# Designing a nanobody against an acyl carrier protein

The target is an acyl carrier protein from Verrucomicrobiota.

Target sequence: MPDSRLPRLQRIFRDVLDEPSLQLAEDFSTAAHPEWDSVVMVQIVLAVEQEFGCELEMAQVAEIKSVADILRCLP

Starting nanobody, numbered sequentially along the chain: QVQLVESGGGVVQPGRSLRLSCAASGSISSLNELGWYRQAPGKQRELVASIIIGSGSTNYADSVKGRFTISRDNSKNTMYLQMNSLKPEDTAVYYCYAAADYYDSDGEKAFAIYWGQGTQVTVSS

All structures and binding effects described here are predicted by computation, not measured.

## CDR1 and CDR3 around the target's Ser38 and Lys65

Problem: The starting nanobody is the first baseline, the design to beat. What does Glu33Val do in its CDR1?

Solution: Predicted binding is essentially unchanged, so the baseline stays. Valine rests against the target's Val39, as glutamate did. Elsewhere the binder gains hydrophobic contacts but loses others, including hydrogen bonds to target Ser38 and Glu55, and these shifts may cancel.

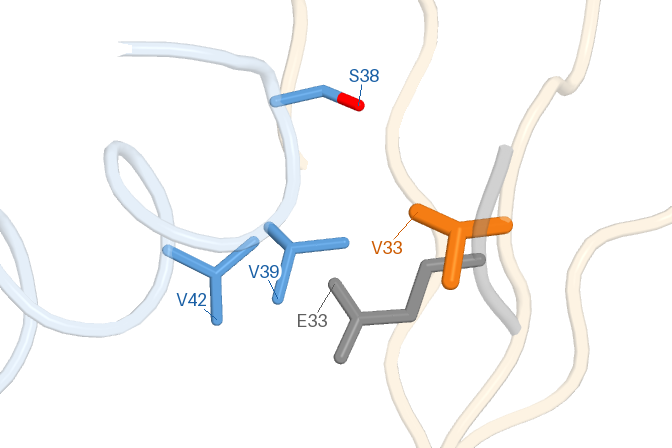
Glu33Val near target Ser38, Val39 and Val42, with the old side chain gray, the new one orange and target residues blue. Here and below, any dashes link polar atoms that lie close in one sampled model; only those that persist from model to model count as bonds in the text.

Problem: How does a variant with Asn32Thr in CDR1 and Ala99Gln and Glu108Gln in CDR3 fare?

Solution: It underperforms badly in silico, with no reliable binding pose. In the baseline, Asn32 hydrogen-bonds to target Ser38, Ala99 sits against that serine, and Glu108 only grazes target Lys65. Glutamine may be too large for alanine's space, but no single mutation can be blamed.

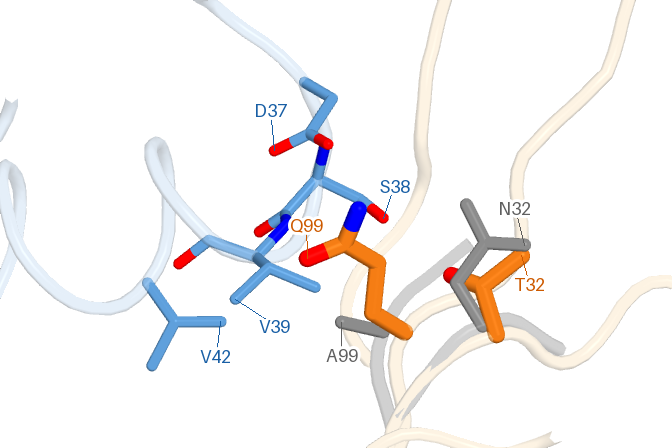
Ala99Gln and Asn32Thr, overlaid on the baseline pose, near target Asp37, Ser38, Val39 and Val42.

Problem: What follows from Asp104Glu and Tyr114Leu, both in CDR3?

Solution: Predicted binding holds about level, and neither is kept. The longer glutamate preserves the salt bridge to target Lys65, whose flexible side chain can probably adjust. Leucine, like the tyrosine before it, just brushes target Met58.

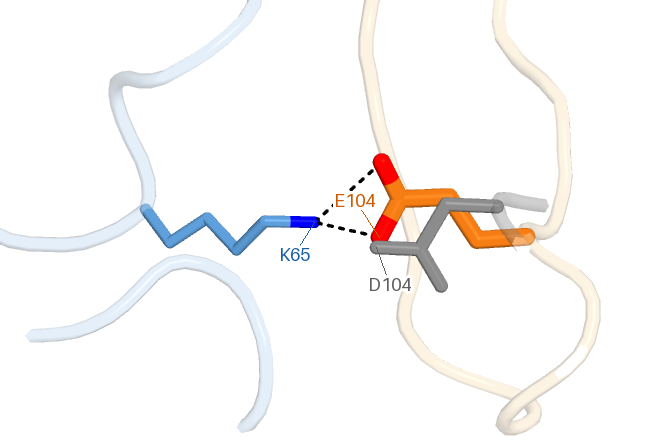
Asp104Glu beside target Lys65.

Problem: What happens when Asn32Gln in CDR1 joins Asp101Ile and Phe111Trp in CDR3?

Solution: The modelled interface deteriorates sharply, and the binder cannot be placed with confidence. Baseline Asn32 and Asp101 both hydrogen-bond to target Ser38, while Phe111 nestles against target Thr30, Trp36, Asp37, Ser38 and Met41. Every replacement is bulkier, so crowding is a plausible cause.

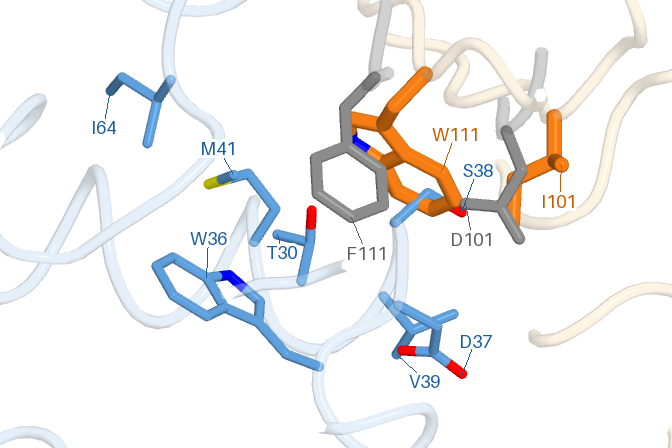
Phe111Trp and Asp101Ile, overlaid on the baseline pose, near target Thr30, Trp36, Asp37, Ser38, Val39 and Met41.

Problem: How do Tyr97Arg and Asp101Asn in CDR3 affect the complex?

Solution: Predicted binding is greatly reduced, and no dependable pose emerges. Tyr97 had covered target Val42, and Asp101 had bonded to the side chain and backbone of target Ser38. Asparagine can still form hydrogen bonds, whereas arginine brings charge to a nonpolar surface. That makes arginine the likelier cause, though it is not tested alone.

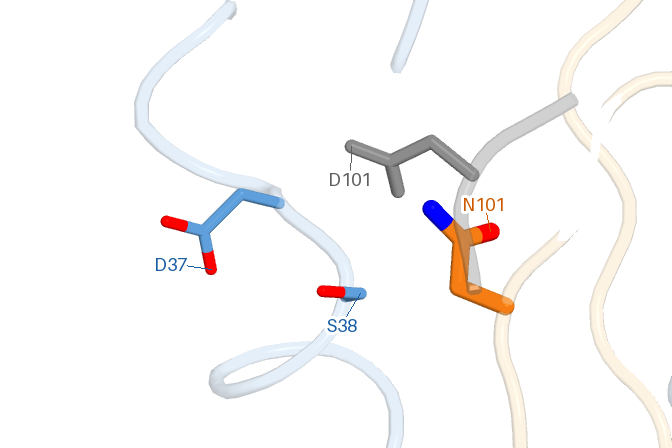
Asp101Asn near target Asp37 and Ser38.

## The edge of CDR1 and the base of CDR3

Problem: What is the effect of Ser30Gly in CDR1?

Solution: The variant roughly ties with the baseline in silico and is set aside. Neither residue makes lasting contact with the target, and glycine's extra flexibility seems to matter little here.

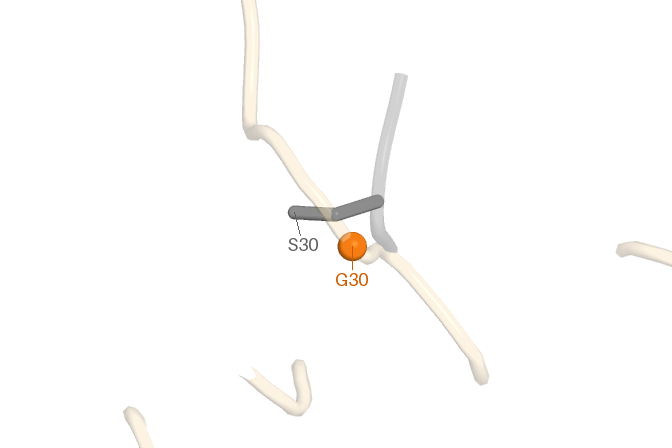
Ser30Gly, with no target residue close enough to draw.

Problem: What comes of Ile113Thr in CDR3?

Solution: Predicted binding is reduced, and the pose becomes uncertain. Ile113 lies on a hydrophobic patch formed by the target's helical Met41, Val42 and Val61. Threonine is also branched, but smaller and polar, so it probably covers this patch poorly. The starting design remains the baseline.

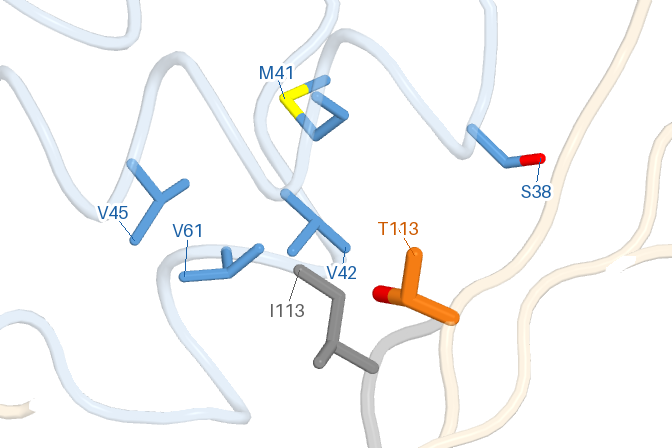
Ile113Thr near target Ser38, Met41, Val42, Val45 and Val61.

## The loops facing the target's Ser38, Val39 and Lys65

Problem: How does the combination of Asn32Asp in CDR1 with Asp101Ser and Glu108Asp in CDR3 compare?

Solution: The modelled interface improves greatly, and this variant becomes the baseline. Asp32 keeps the hydrogen bond to target Ser38, while Ser101 gives up the bonds its predecessor made there. Asp108 packs against target Lys65 and forms a salt bridge, where glutamate had hardly reached it.

The framework shifts too. Binder Tyr37 meets target Val42 and Leu46, and Trp115 meets Leu46, while Gln39, Arg45 and Leu47 lose contacts. Moving an acid from position 101 to 32 may suit the surroundings of Ser38, but the gain belongs to the three mutations together.

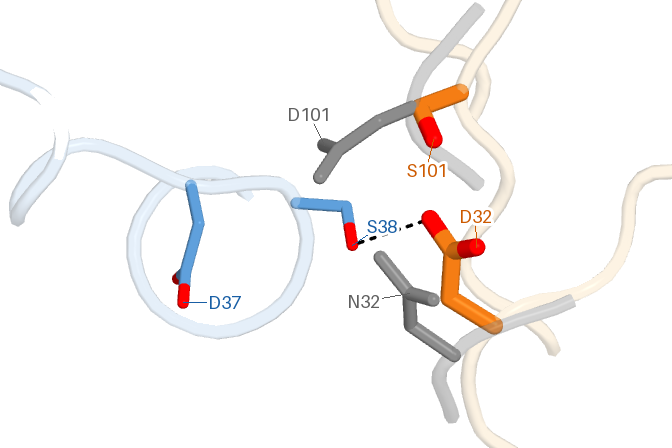
Asp101Ser and Asn32Asp near target Asp37 and Ser38.

Problem: What does Asp104Asn in CDR3 do to this baseline?

Solution: Predicted binding is about the same, and Asp104 stays. The neutral amide loses the salt bridge to target Lys65 and keeps only a faint contact. That bridge appears dispensable, perhaps because Asp108 also pairs with the lysine.

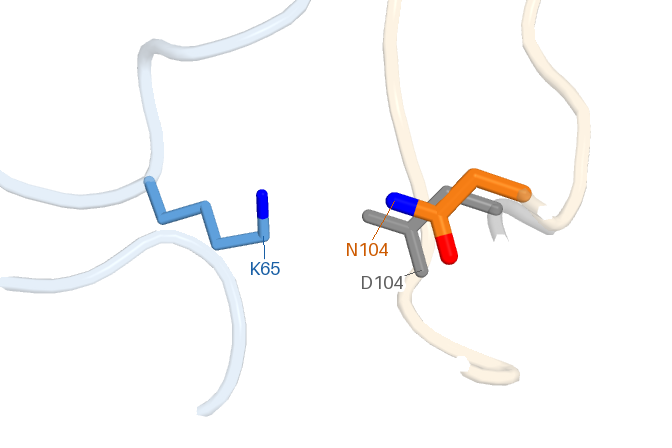
Asp104Asn beside target Lys65.

Problem: How does Glu33Gln in CDR1 perform?

Solution: It is about even with the baseline in silico and is not adopted. Glutamine still touches target Val39 and adds a hydrogen bond to the backbone of target Ser38. Binder Arg45 regains its salt bridge to target Glu49, while Tyr37 leaves target Val42. A new hydrogen bond need not bring a net gain, since polar groups must shed water to form it.

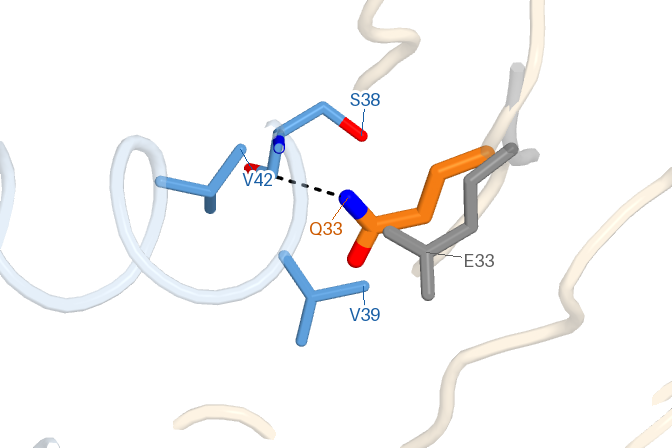
Glu33Gln near target Ser38, Val39 and Val42.

Problem: What results from Asp32Glu in CDR1 with Asp108Glu and Tyr114Leu in CDR3?

Solution: The modelled interface deteriorates, so the variant is dropped. Glu32 still bonds to target Ser38, and Leu114 lies against target Met58 as tyrosine does in this baseline. Glu108 retains the salt bridge to target Lys65 but loses the close packing. Since Tyr114Leu was tolerated in an earlier pair, the longer acids are the likelier cause.

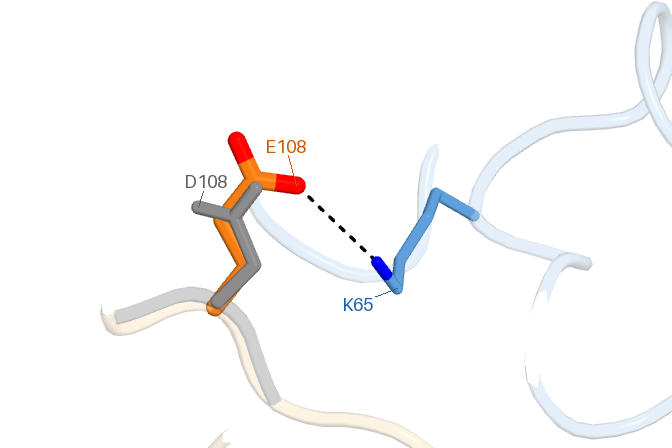
Asp108Glu beside target Lys65.

Problem: What does Glu33Val in CDR1 do on the present baseline?

Solution: Predicted binding is improved, making this the new baseline. Valine packs against target Ser38 as well as Val39. Binder Arg45 recovers its salt bridge to target Glu49 and Leu47 returns to target Leu46, although Tyr37 slips off Val42.

The same mutation made no difference in the starting design. With Asp32 now next door, removing a neighboring negative charge may help more. Yet glutamine also removed that charge without benefit, so valine's compact, nonpolar shape probably matters too.

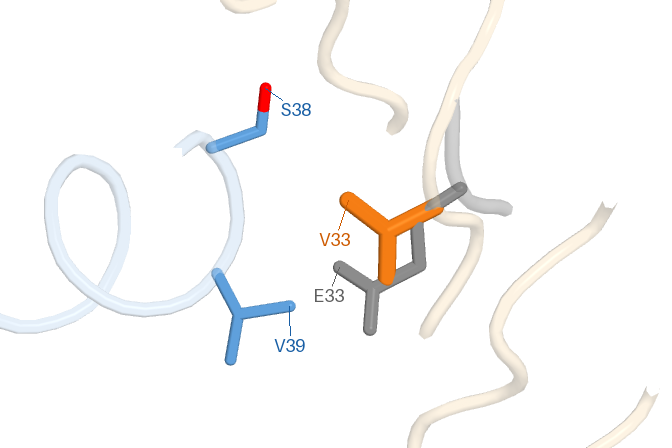
Glu33Val near target Ser38 and Val39.

## The rim formed by CDR1, CDR2 and CDR3

Problem: What happens with Asp32Arg in CDR1 and Ile52Tyr in CDR2?

Solution: Predicted binding falls steeply. Asp32 both bonds to and packs against target Ser38, whereas arginine scarcely meets it. Tyr52 hydrogen-bonds to target Asp37 and leans on Val39, which isoleucine only skimmed. These additions may not make up for the loss at Ser38, or the large ring may itself disturb the fit.

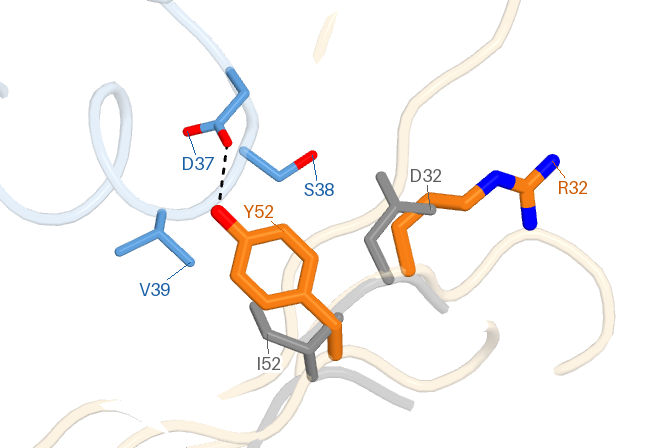
Ile52Tyr and Asp32Arg near target Asp37, Ser38 and Val39.

Problem: How does Asp32Ser in CDR1 fare alone?

Solution: It underperforms the baseline in silico. Serine still hydrogen-bonds to target Ser38 but no longer packs against it. A hydrogen bond alone is apparently not enough, and aspartate's reach or charge probably contributes.

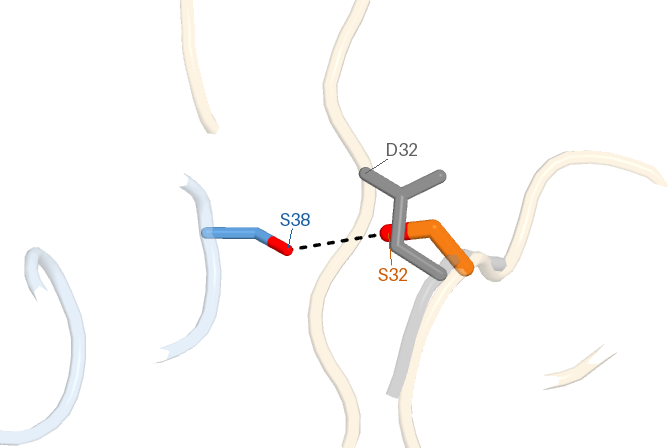
Asp32Ser beside target Ser38.

Problem: What is the effect of Ser101Glu in CDR3?

Solution: Predicted binding is effectively unchanged, so Ser101 remains. The serine hardly touches target Ser38, while glutamate bonds to it through its own backbone, which requires no particular side chain. Binder Lys109 gains contact with target Thr30, but Asp32 loses its packing on Ser38, a possible trade-off.

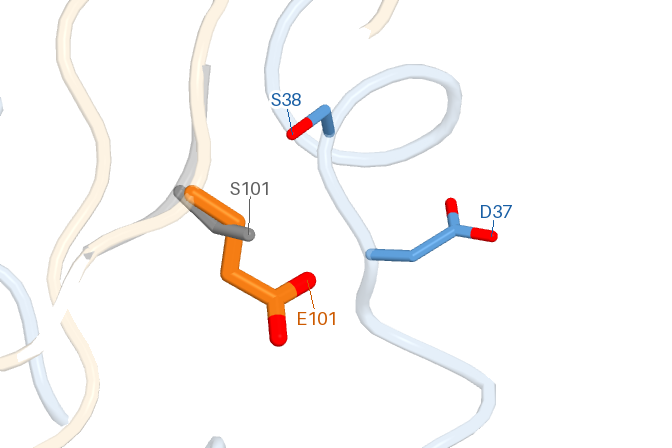
Ser101Glu near target Asp37 and Ser38.

Problem: What if Asp32Ser in CDR1 comes with Tyr102His and Tyr114Arg in CDR3?

Solution: The variant falls short of the baseline in silico. Ser32 has only a marginal contact with target Ser38, and His102 loses tyrosine's light touch on target Ala62. Arg114 maintains packing on target Met58, and binder Lys109 gains hydrogen bonds to target Thr30 and Trp36. Asp32Ser was unfavorable alone, so it could account for the decline.

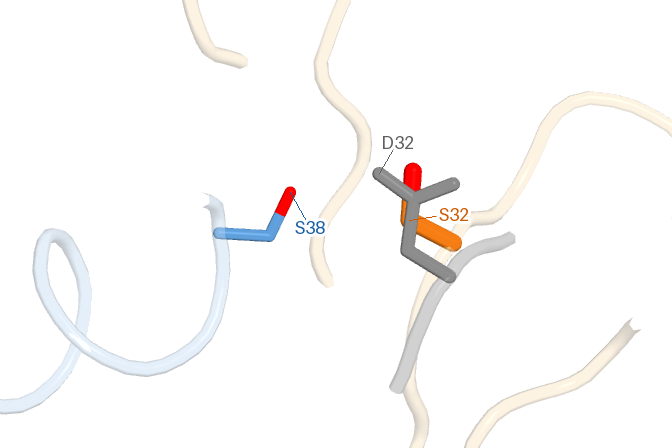
Asp32Ser next to target Ser38.

## CDR3 on the target's helices, and the outer CDR1 and CDR2 positions

Problem: How does CDR3 respond to Ser101Ala, Phe111Leu and Ile113Trp together?

Solution: The modelled interface deteriorates severely, leaving no trustworthy pose. Baseline Ser101 makes little contact, but Phe111 covers target Thr30, Asp37, Ser38 and Met41, and Ile113 fits against target Met41, Val42, Val45 and Val61. Leucine may underfill the first site and tryptophan overfill the second. Both are hydrophobic, which suggests that shape matters as well.

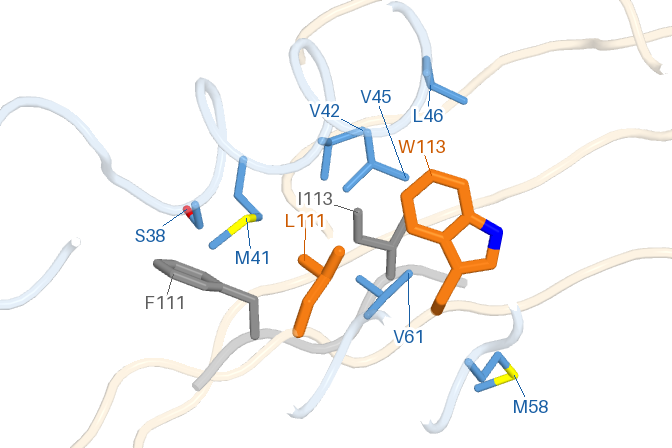
Phe111Leu and Ile113Trp near target Ser38, Met41, Val42, Val45, Leu46, Met58 and Val61.

Problem: What does Gly54Ala in CDR2 change?

Solution: Predicted binding barely moves, and the baseline stands. Neither residue engages the target steadily, and the loop seems to accommodate the added methyl group.

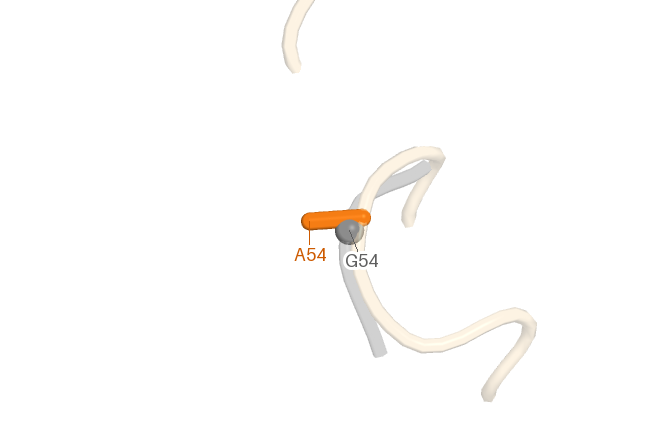
Gly54Ala, with no target residue near enough to show.

Problem: What comes of Leu31Met in CDR1 paired with Ile52Leu in CDR2?

Solution: This variant outperforms the baseline in silico and replaces it. Position 31 has no steady target contact with either residue, and Leu52 grazes target Val39 as isoleucine did. The only new contact is distant, between binder Gln1 and target Met58, so the contacts do not readily explain the gain.

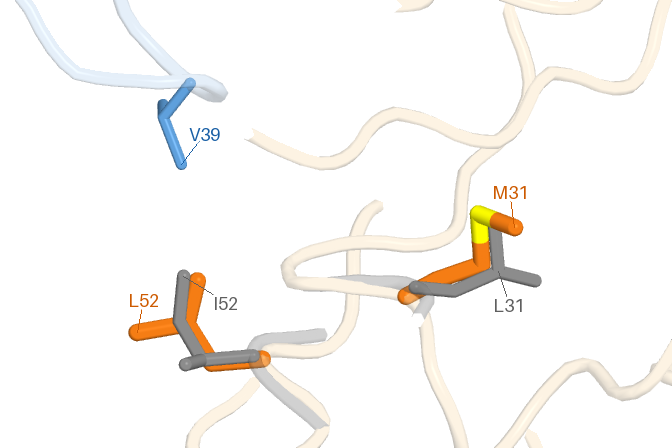
Ile52Leu and Leu31Met, with target Val39.

## What this target wants from a binder

The best design carries Leu31Met, Asn32Asp, Glu33Val, Ile52Leu, Asp101Ser and Glu108Asp. Its predicted binding is greatly improved over the start, and its interface is modelled with confidence.

Final sequence: QVQLVESGGGVVQPGRSLRLSCAASGSISSMDVLGWYRQAPGKQRELVASILIGSGSTNYADSVKGRFTISRDNSKNTMYLQMNSLKPEDTAVYYCYAAASYYDSDGDKAFAIYWGQGTQVTVSS

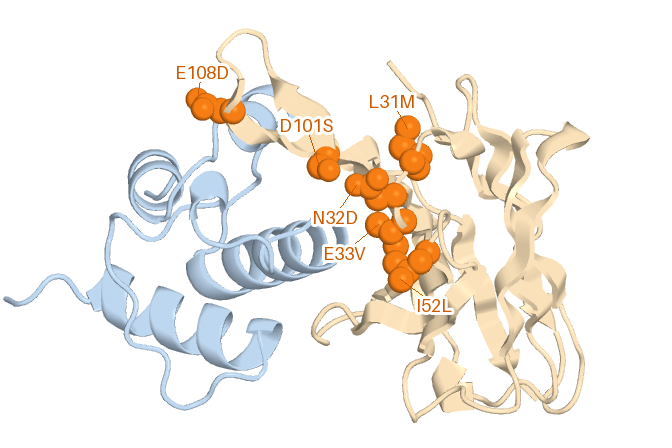
The final complex, with the target pale blue, the binder pale orange and side chains that differ from the start as orange spheres.

The predictions favor well-fitted hydrophobic side chains along the target's helices. Binder Ile113 covers Met41, Val42, Val45 and Val61, while Phe111 spans Thr30, Trp36, Asp37, Ser38 and Met41. Binder Tyr97 lies on target Val42, and framework Tyr37, Leu47 and Trp115 gather around target Leu46, with Arg45 pairing with target Glu49.

Around target Ser38 and Val39, they favor aspartate at binder position 32 and, alongside it, a compact nonpolar valine at 33. Position 101 accepts serine or glutamate. Near target Lys65, the short Asp108 belongs to the best combination, while the charge at 104 appears optional. Met31 and Leu52 are favored as a pair, for unclear reasons.

The predictions argue most directly against threonine at binder position 113 and serine at 32. They also discourage resizing Phe111 or Ile113, enlarging Ala99, charging position 97 and lengthening residue 32, although those changes appear only in combinations. Overall, they favor a close fit around the target's Ser38 and its hydrophobic helical surface over simply adding polar contacts.